Student: How does a binder grip a helical surface where greasy and aromatic side chains lie among charged ones? The target is Csm2, a type III-A CRISPR-associated protein from Sutterellaceae, and the design is a 64-residue minibinder.

Target: MANNTTSYASSALPKISLESDSSELYADTAEEAARCCRSTKCNKQAQLRRFYDELVMWHEKVFNKQTAEEQEKCFRELLPFIQMMRAKAAYAQSRDLIDQNFRDLFNNLIREVKSPKTLHAAKLFFEAFLGFEKYFESLNKRN

Starting binder: MSREKRRRVLIEAFELLNEIIEEFAARGMDVEELREEKREYLEWLKEDGEDPDLIEEIRRRFLN

Predicted complex (target, then binder):
């Protein structure tokens, strides 16, 4: 019988759909993503938080606008810079600060940012993800 | 990571930067600030001591 144990199937990242805005996105999906990005060598909390902090910065610039129309206009102007965070992830990977799993997760997340609504969902997802990563990191230290 | 893998990752980064710039330029947006970000990215790599041969390859392919 062909053995399925040779695959790191646990390294398979969950599908992210920001348009669904389902509660599972911020719980089950974020937890599974964090489990896939668990590492003893890289993906340290401080490094991942720098990506979160930049995402928050873009989120705040958009949502500081008073109306939905202004938020949409601001988002369209900032979208190229939001997308350029994906290149910053590649740089961090080249420095061994993050692994391929986190780079793929972050790429997939940022590619799904297409409107103020999905920008907000991305921020919430990443926040939940970091919470689970911090929890998993604490388990490593209980050795 | 290996030298070859690091080269591949960095080349992918600059391919992505160009893709983003071209996409938003095609939409009629002013992309000069994005082009400046791309130039600064290469300067950061130089300051970090990246392989000069790789730096020149990136400059030749992506900053002309």
């Amino acid at each position: 019988m062909a053995n399925n144990t040779t695959s790191y199937a646990s390294s398979a990242l969950p599908k992210i759909s920001l348009e669904s805005d389902s509660s599972e996105l911020y719980a089950d999906t974020a937890e599974e993503a964090a489990r896939c990005c668990r590492s003893t060598k890289c993906n340290k909390q401080a490094q991942l938080r720098r990506f979160y902090d930049e995402l928050v910065m873009w989120h705040e610039k958009v949502f500081n606008k008073q109306t939905a129309e202004e938020q949409e206009k601001c988002f369209r102007e900032l979208l190229p810079f939001i997308q350029m965070m994906r290149a910053k992830a590649a740089y961090a990977q080249s420095r061994d600060l993050i692994d391929q799993n986190f780079r793929d997760l972050f790429n997939n997340l940022i590619r799904e940012v297409k409107s103020p609504k999905t920008l907000h969902a991305a921020k919430l997802f990443f926040e939940a993800f970091l919470g689970f990563e911090k929890y998993f990191e604490s388990l490593n230290k209980r050795n | 990571m290996s030298r070859e893998k690091r080269r591949r990752v960095l080349i992918e980064a600059f391919e992505l930067l160009n893709e983003i710039i071209e996409e938003f330029a095609a939409r009629g947006m002013d992309v000069e600030e994005l082009r400046e970000e791309k130039r600064e990215y290469l300067e950061w790599l130089k300051e970090d001591g990246e392989d000069p041969d790789l730096i020149e390859e990136i400059r030749r392919r992506f900053l002309n």

Tutor: It must cover the target's P80, F81, M84, A87 and Y91 while accommodating the charges of K88, R95 and R103. All the structures and changes in binding here are computed, not measured.

Student: The first round is F24I/Y41L. Binder F24 touches target L79 and P80, while Y41 lies against A87 and Y91 and hydrogen-bonds to A87's backbone.

Tutor: Predicted binding is greatly reduced, and no reliable complex emerges. Two rings and a hydroxyl vanish together, so either swap could be responsible.

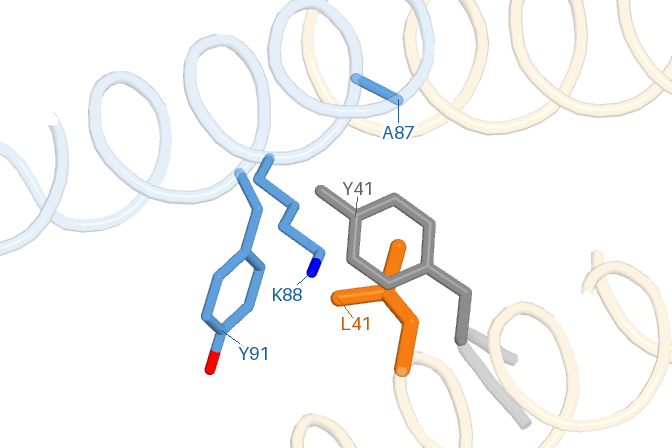
Binder Y41L by target A87, K88 and Y91, with the old side chain gray, the new orange and target residues blue. These views use one predicted model apiece and draw its polar contacts as dashes; a bond that most other predictions lack is treated as absent in the text.

Student: What about E33D/D48E? Binder E33 meets target F81; D48 hydrogen-bonds to Y91 and forms a salt bridge with R95.

Tutor: This is a much poorer predicted binder. D33 still reaches F81, but E48 only grazes its partners. Despite a new bridge from binder E37 to target K88, the extra carbon at 48 probably misplaces a useful charge.

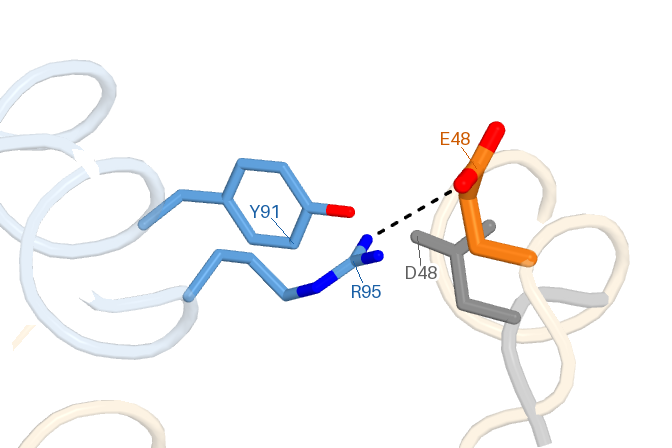
Binder D48E beside target Y91 and R95.

Student: Next is L17F/Y41F. Binder L17 rests on target M84 and A87, and Y41 bonds to A87's backbone.

Tutor: Predicted binding falls sharply. F17 keeps both contacts, but F41, lacking a hydroxyl, loses A87 and touches only Y91. That loss may matter, though the bulkier F17 could also contribute.

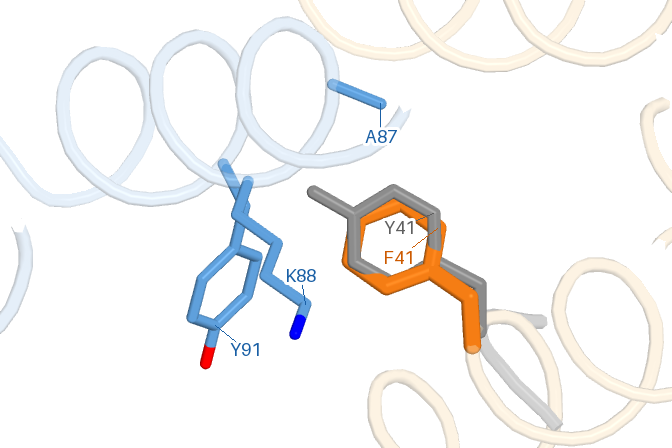
Binder Y41F near target A87, K88 and Y91.

Student: And L17D/I20P? Binder L17 covers target M84 and A87, and I20 covers P80, Q83 and M84.

Tutor: The variant is a far poorer predicted binder, without a dependable pose. Aspartate brings charge to a greasy patch and proline disrupts helices, so both are plausible causes.

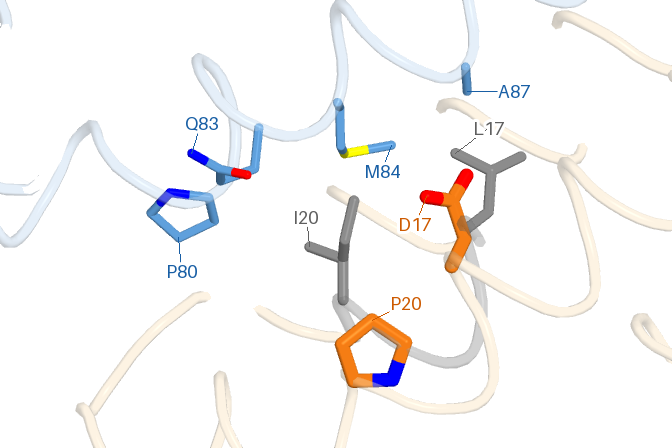
Binder L17D/I20P with target P80, Q83, M84 and A87.

Student: Then comes A13L/E37D. Binder A13 brushes target A87 and A90, and E37 leans on M84.

Tutor: Predicted binding is much reduced. The binder sits differently, with L13 skimming target E54, W58 and K88 and D37 holding nothing steadily. Leucine may crowd the original fit, or aspartate may be too short for M84.

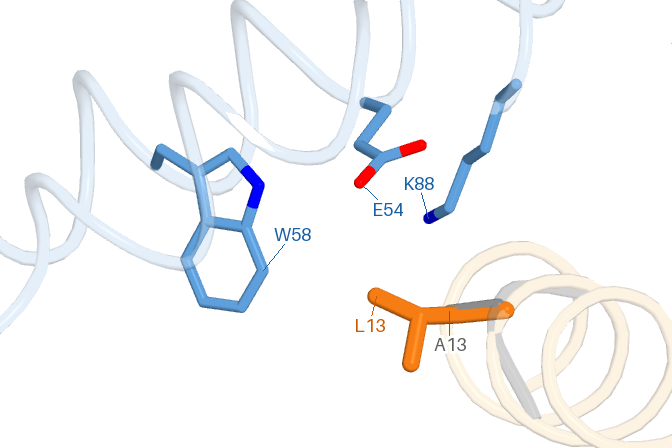
Binder A13L near target E54, W58 and K88.

Student: How does L34R/D48Y fare? Binder L34 nestles against target P80, F81 and M84, while D48 holds Y91 and R95.

Tutor: It is a much poorer predicted binder, and its placement is uncertain. A charge enters the nonpolar cluster while another leaves the salt bridge, and either could hurt.

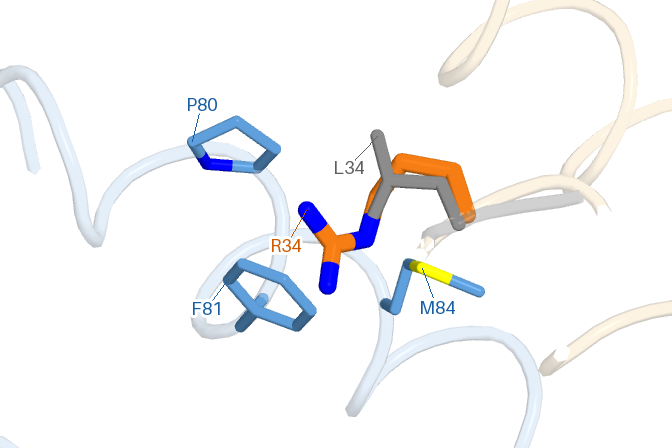
Binder L34R with target P80, F81 and M84.

Student: Now I20A/L45F. Binder I20 spans target P80, Q83 and M84, and L45 touches Y91.

Tutor: There is a large drop in predicted binding, with no trustworthy arrangement. Alanine might leave a hollow over M84, and phenylalanine might crowd Y91.

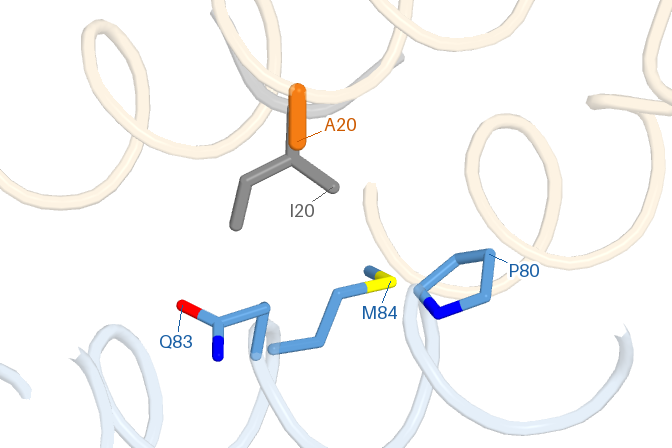
Binder I20A with target P80, Q83 and M84.

Student: What happens with A13E/L17V? Binder A13 lies lightly on target A87 and A90, and L17 on M84 and A87.

Tutor: Predicted binding is greatly reduced, and the model settles on no convincing complex. Glutamate may be hard to bury beside alanines, while valine has less reach and suits helices less than leucine.

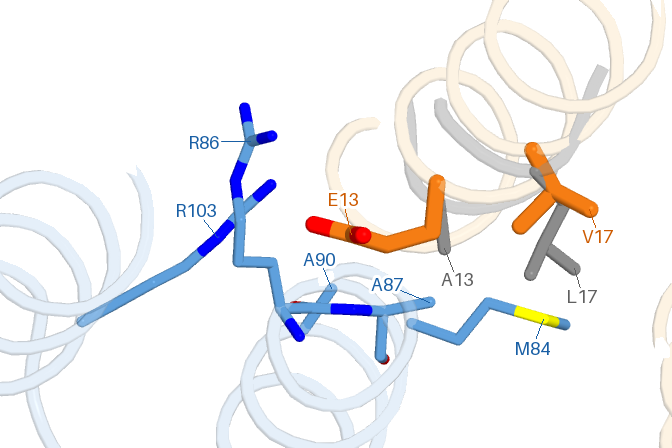
Binder A13E/L17V with target M84, R86, A87, A90 and R103.

Student: Take F24Y/K38R. Binder F24 contacts target L79 and P80; K38 has no lasting partner on the target.

Tutor: This is a better predicted binder and becomes the best design so far. Y24 touches P80, and R38 stays unengaged. Elsewhere, binder W44 gains target K88 while binder M29 loses P80. These contacts don't clearly explain the gain.

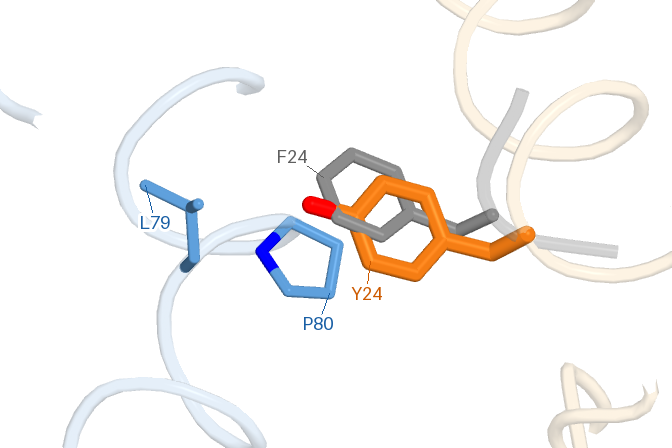
Binder F24Y beside target L79 and P80.

Student: On that design, what does M1A/E37D do? Binder M1 touches target Q93 and S94, with a backbone hydrogen bond to D96. E37 now lies on F81 and M84.

Tutor: Predicted binding drops steeply, leaving no reliable pose. Both variants carrying D37 fare badly, hinting that a short acid suits this patch poorly, but neither tests it alone.

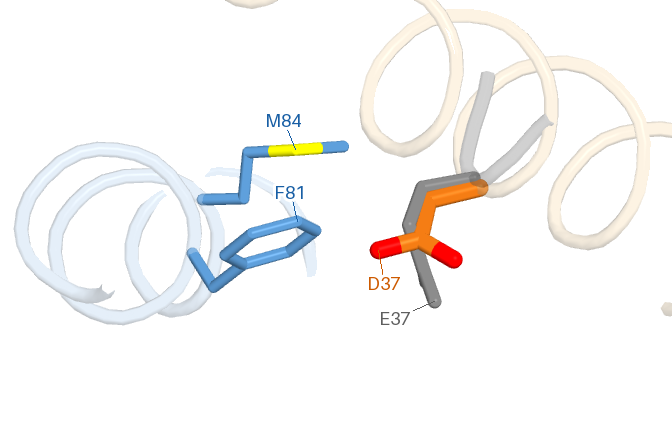
Binder E37D beside target F81 and M84.

Student: And V9L/L10Q? Binder V9 meets target A90, Q93 and S94; L10 meets Y91 and S94.

Tutor: That makes a far poorer predicted binder. L9 loses A90, Q10 loses Y91, and binder Y41 loses contact with A87 and a bond to Y91's backbone. Binder W44 gains Y91, but the altered shape and polarity probably loosen the fit.

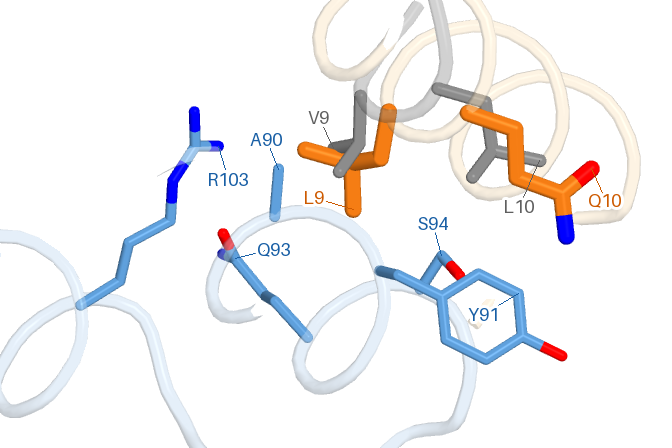
Binder V9L/L10Q with target A90, Y91, Q93, S94 and R103.

Student: Next, L34A/L45V. Binder L34 sits on target P80, F81 and M84, and L45 on Y91.

Tutor: Predicted binding is much reduced, with no credible docking. Both side chains shrink, presumably stripping nonpolar cover from two parts of the site.

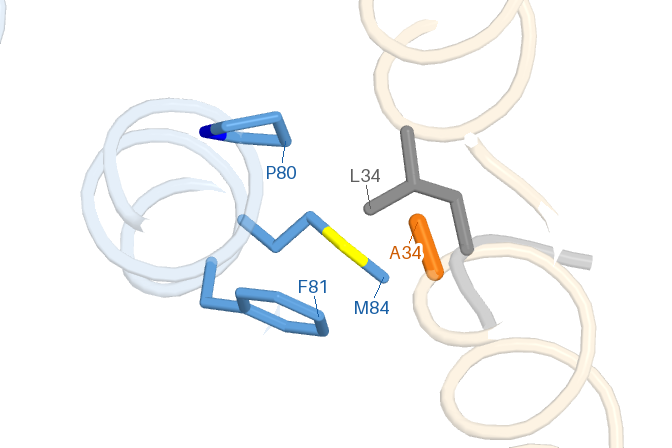
Binder L34A beside target P80, F81 and M84.

Student: What of E12R/D48Y? Binder E12 pairs with target R103, and D48 with R95 and Y91.

Tutor: The result is a much poorer predicted binder whose position is unresolved. Both acids that form salt bridges are gone, and R12 could repel R103.

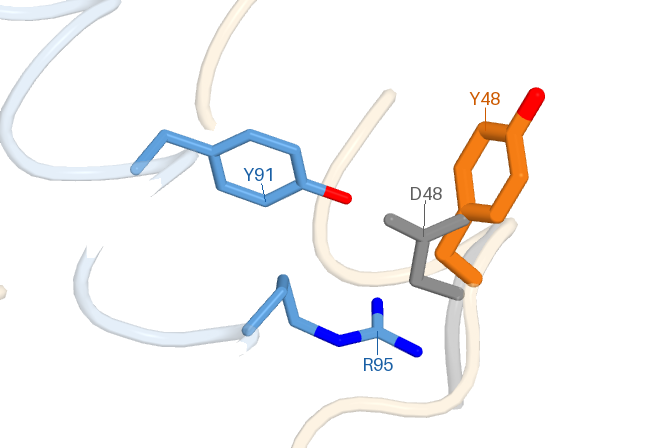
Binder D48Y with target Y91 and R95.

Student: Now L16I/E37I. Binder L16 lies against target R86 and A87, and E37 against F81 and M84.

Tutor: Predicted binding is improved, making this the best design so far. Both isoleucines keep those partners. Binder Y41 now bonds to the backbone of target K88 instead of A87 and Y91, and binder W44 gains Y91. Removing charge from the greasy patch is a likely benefit, though I16 may share the credit.

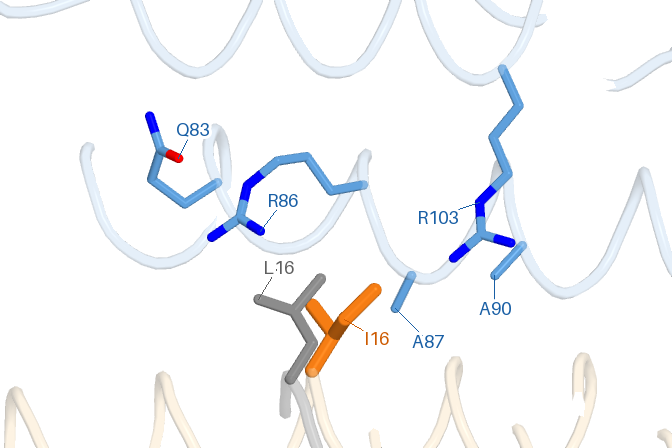
Binder L16I among target Q83, R86, A87, A90 and R103.

Student: From there, V9I/L45M? Binder V9 touches target A90, Q93 and S94, and L45 touches Y91.

Tutor: It is a better predicted binder, and both swaps carry forward. I9 keeps all three partners. M45 stays on Y91 and adds a backbone hydrogen bond to it, as does binder W44, while D48 gains one to target R95. Flexible methionine may let this end settle closer, or isoleucine may fill its space better.

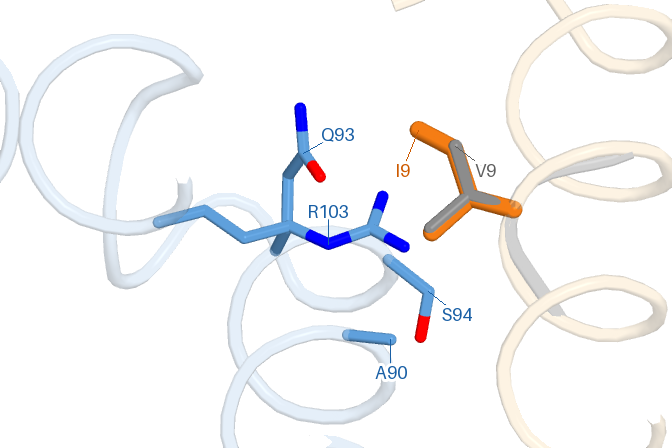
Binder V9I near target A90, Q93, S94 and R103.

Student: How about A13V/I37M? Binder A13 grazes target A87, A90 and Y91, and I37 covers F81 and M84.

Tutor: Predicted binding is essentially unchanged, so neither swap is kept. V13 presses on A90 and Y91, and M37 retains its partners. However, binder I9, I20 and I21 lose A90, P80 and M84 respectively, perhaps offsetting the added contact.

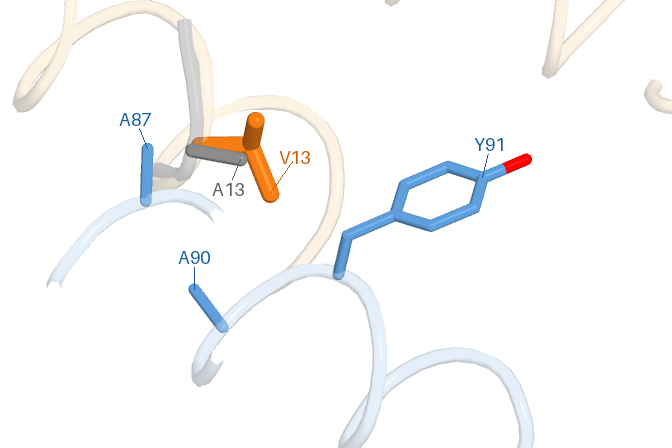
Binder A13V beside target A87, A90 and Y91.

Student: Then L17M/Y24T. Binder L17 contacts target M84 and A87, and Y24 contacts P80.

Tutor: Predicted binding stays about level, and the best design so far stands. Both new residues keep those contacts, with some gains and losses elsewhere. Methionine seems a fair substitute for leucine, and a ring at 24 appears dispensable here.

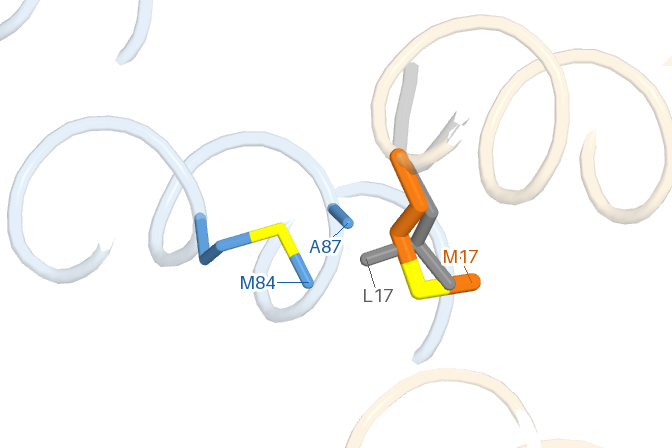
Binder L17M beside target M84 and A87.

Student: What does I9V/L10P do? Binder I9 rests on target A90, Q93 and S94, and L10 on Y91 and S94.

Tutor: Predicted binding is sharply reduced, and no firm pose appears. Valine serves at 9 in earlier designs, so the likelier cause is proline, which can't donate the helix's backbone hydrogen bond.

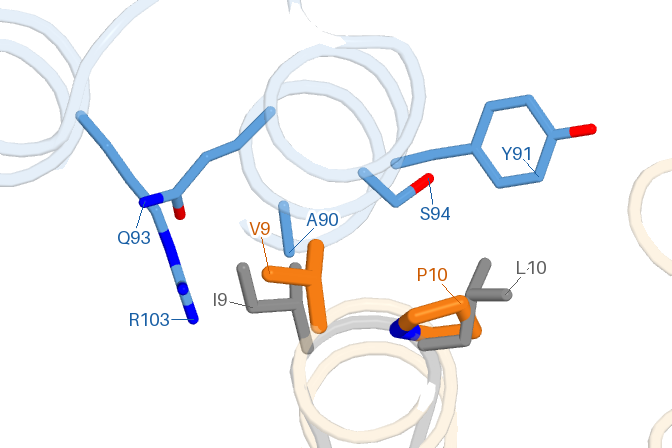
Binder I9V/L10P with target A90, Y91, Q93, S94 and R103.

Student: And E12L/L34V? Binder E12 bridges to target R103, and L34 touches P80, F81 and M84.

Tutor: This is a far poorer predicted binder. L12 hardly reaches R103, and V34 keeps F81 and M84 but loses P80. The missing salt bridge and thinner packing probably outweigh new contacts from binder R6 and Y24.

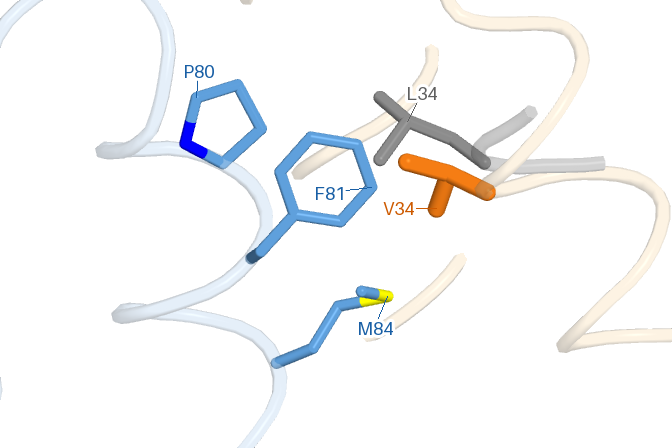
Binder L34V beside target P80, F81 and M84.

Student: Which design comes out best overall?

Tutor: The one carrying V9I/L16I/F24Y/E37I/K38R/L45M. It is a far better predicted binder than the start, with a confidently modelled interface.

Final binder: MSREKRRRILIEAFEILNEIIEEYAARGMDVEELREIRREYLEWMKEDGEDPDLIEEIRRRFLN

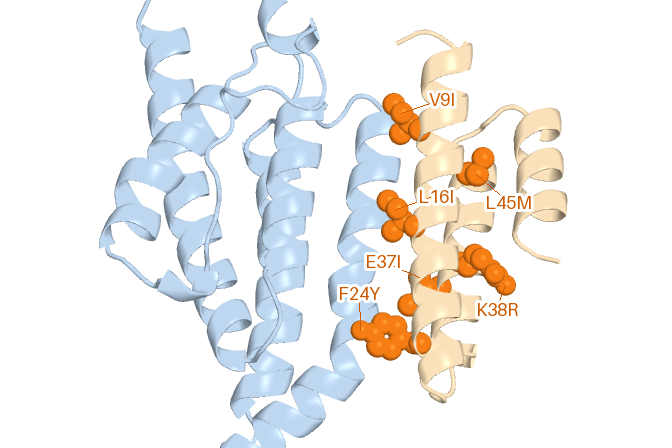
The whole final complex, with the target pale blue, the binder pale orange and side chains changed from the start as orange spheres.

Student: So what does this target want from a binder?

Tutor: The predictions favor nonpolar cover over target P80, F81, M84 and A87, from the binder's leucine or methionine at 17, isoleucine at 20, leucine at 34 and isoleucine or methionine at 37. Binder I16 adds contact with R86 and A87, and I9 with A90, Q93 and S94. Around target Y91, they favor binder L10, W44, M45 and Y41, whose hydroxyl can bond to the target's backbone. Two binder acids complete the fit: E12 for target R103 and the short D48 for R95.

They disfavor helix prolines, charges at 17 or 34, aspartate at 37, shrinking 20 or 34, large residues at 13 and losing either salt bridge. Because every round pairs two swaps, these single-position preferences remain inferences.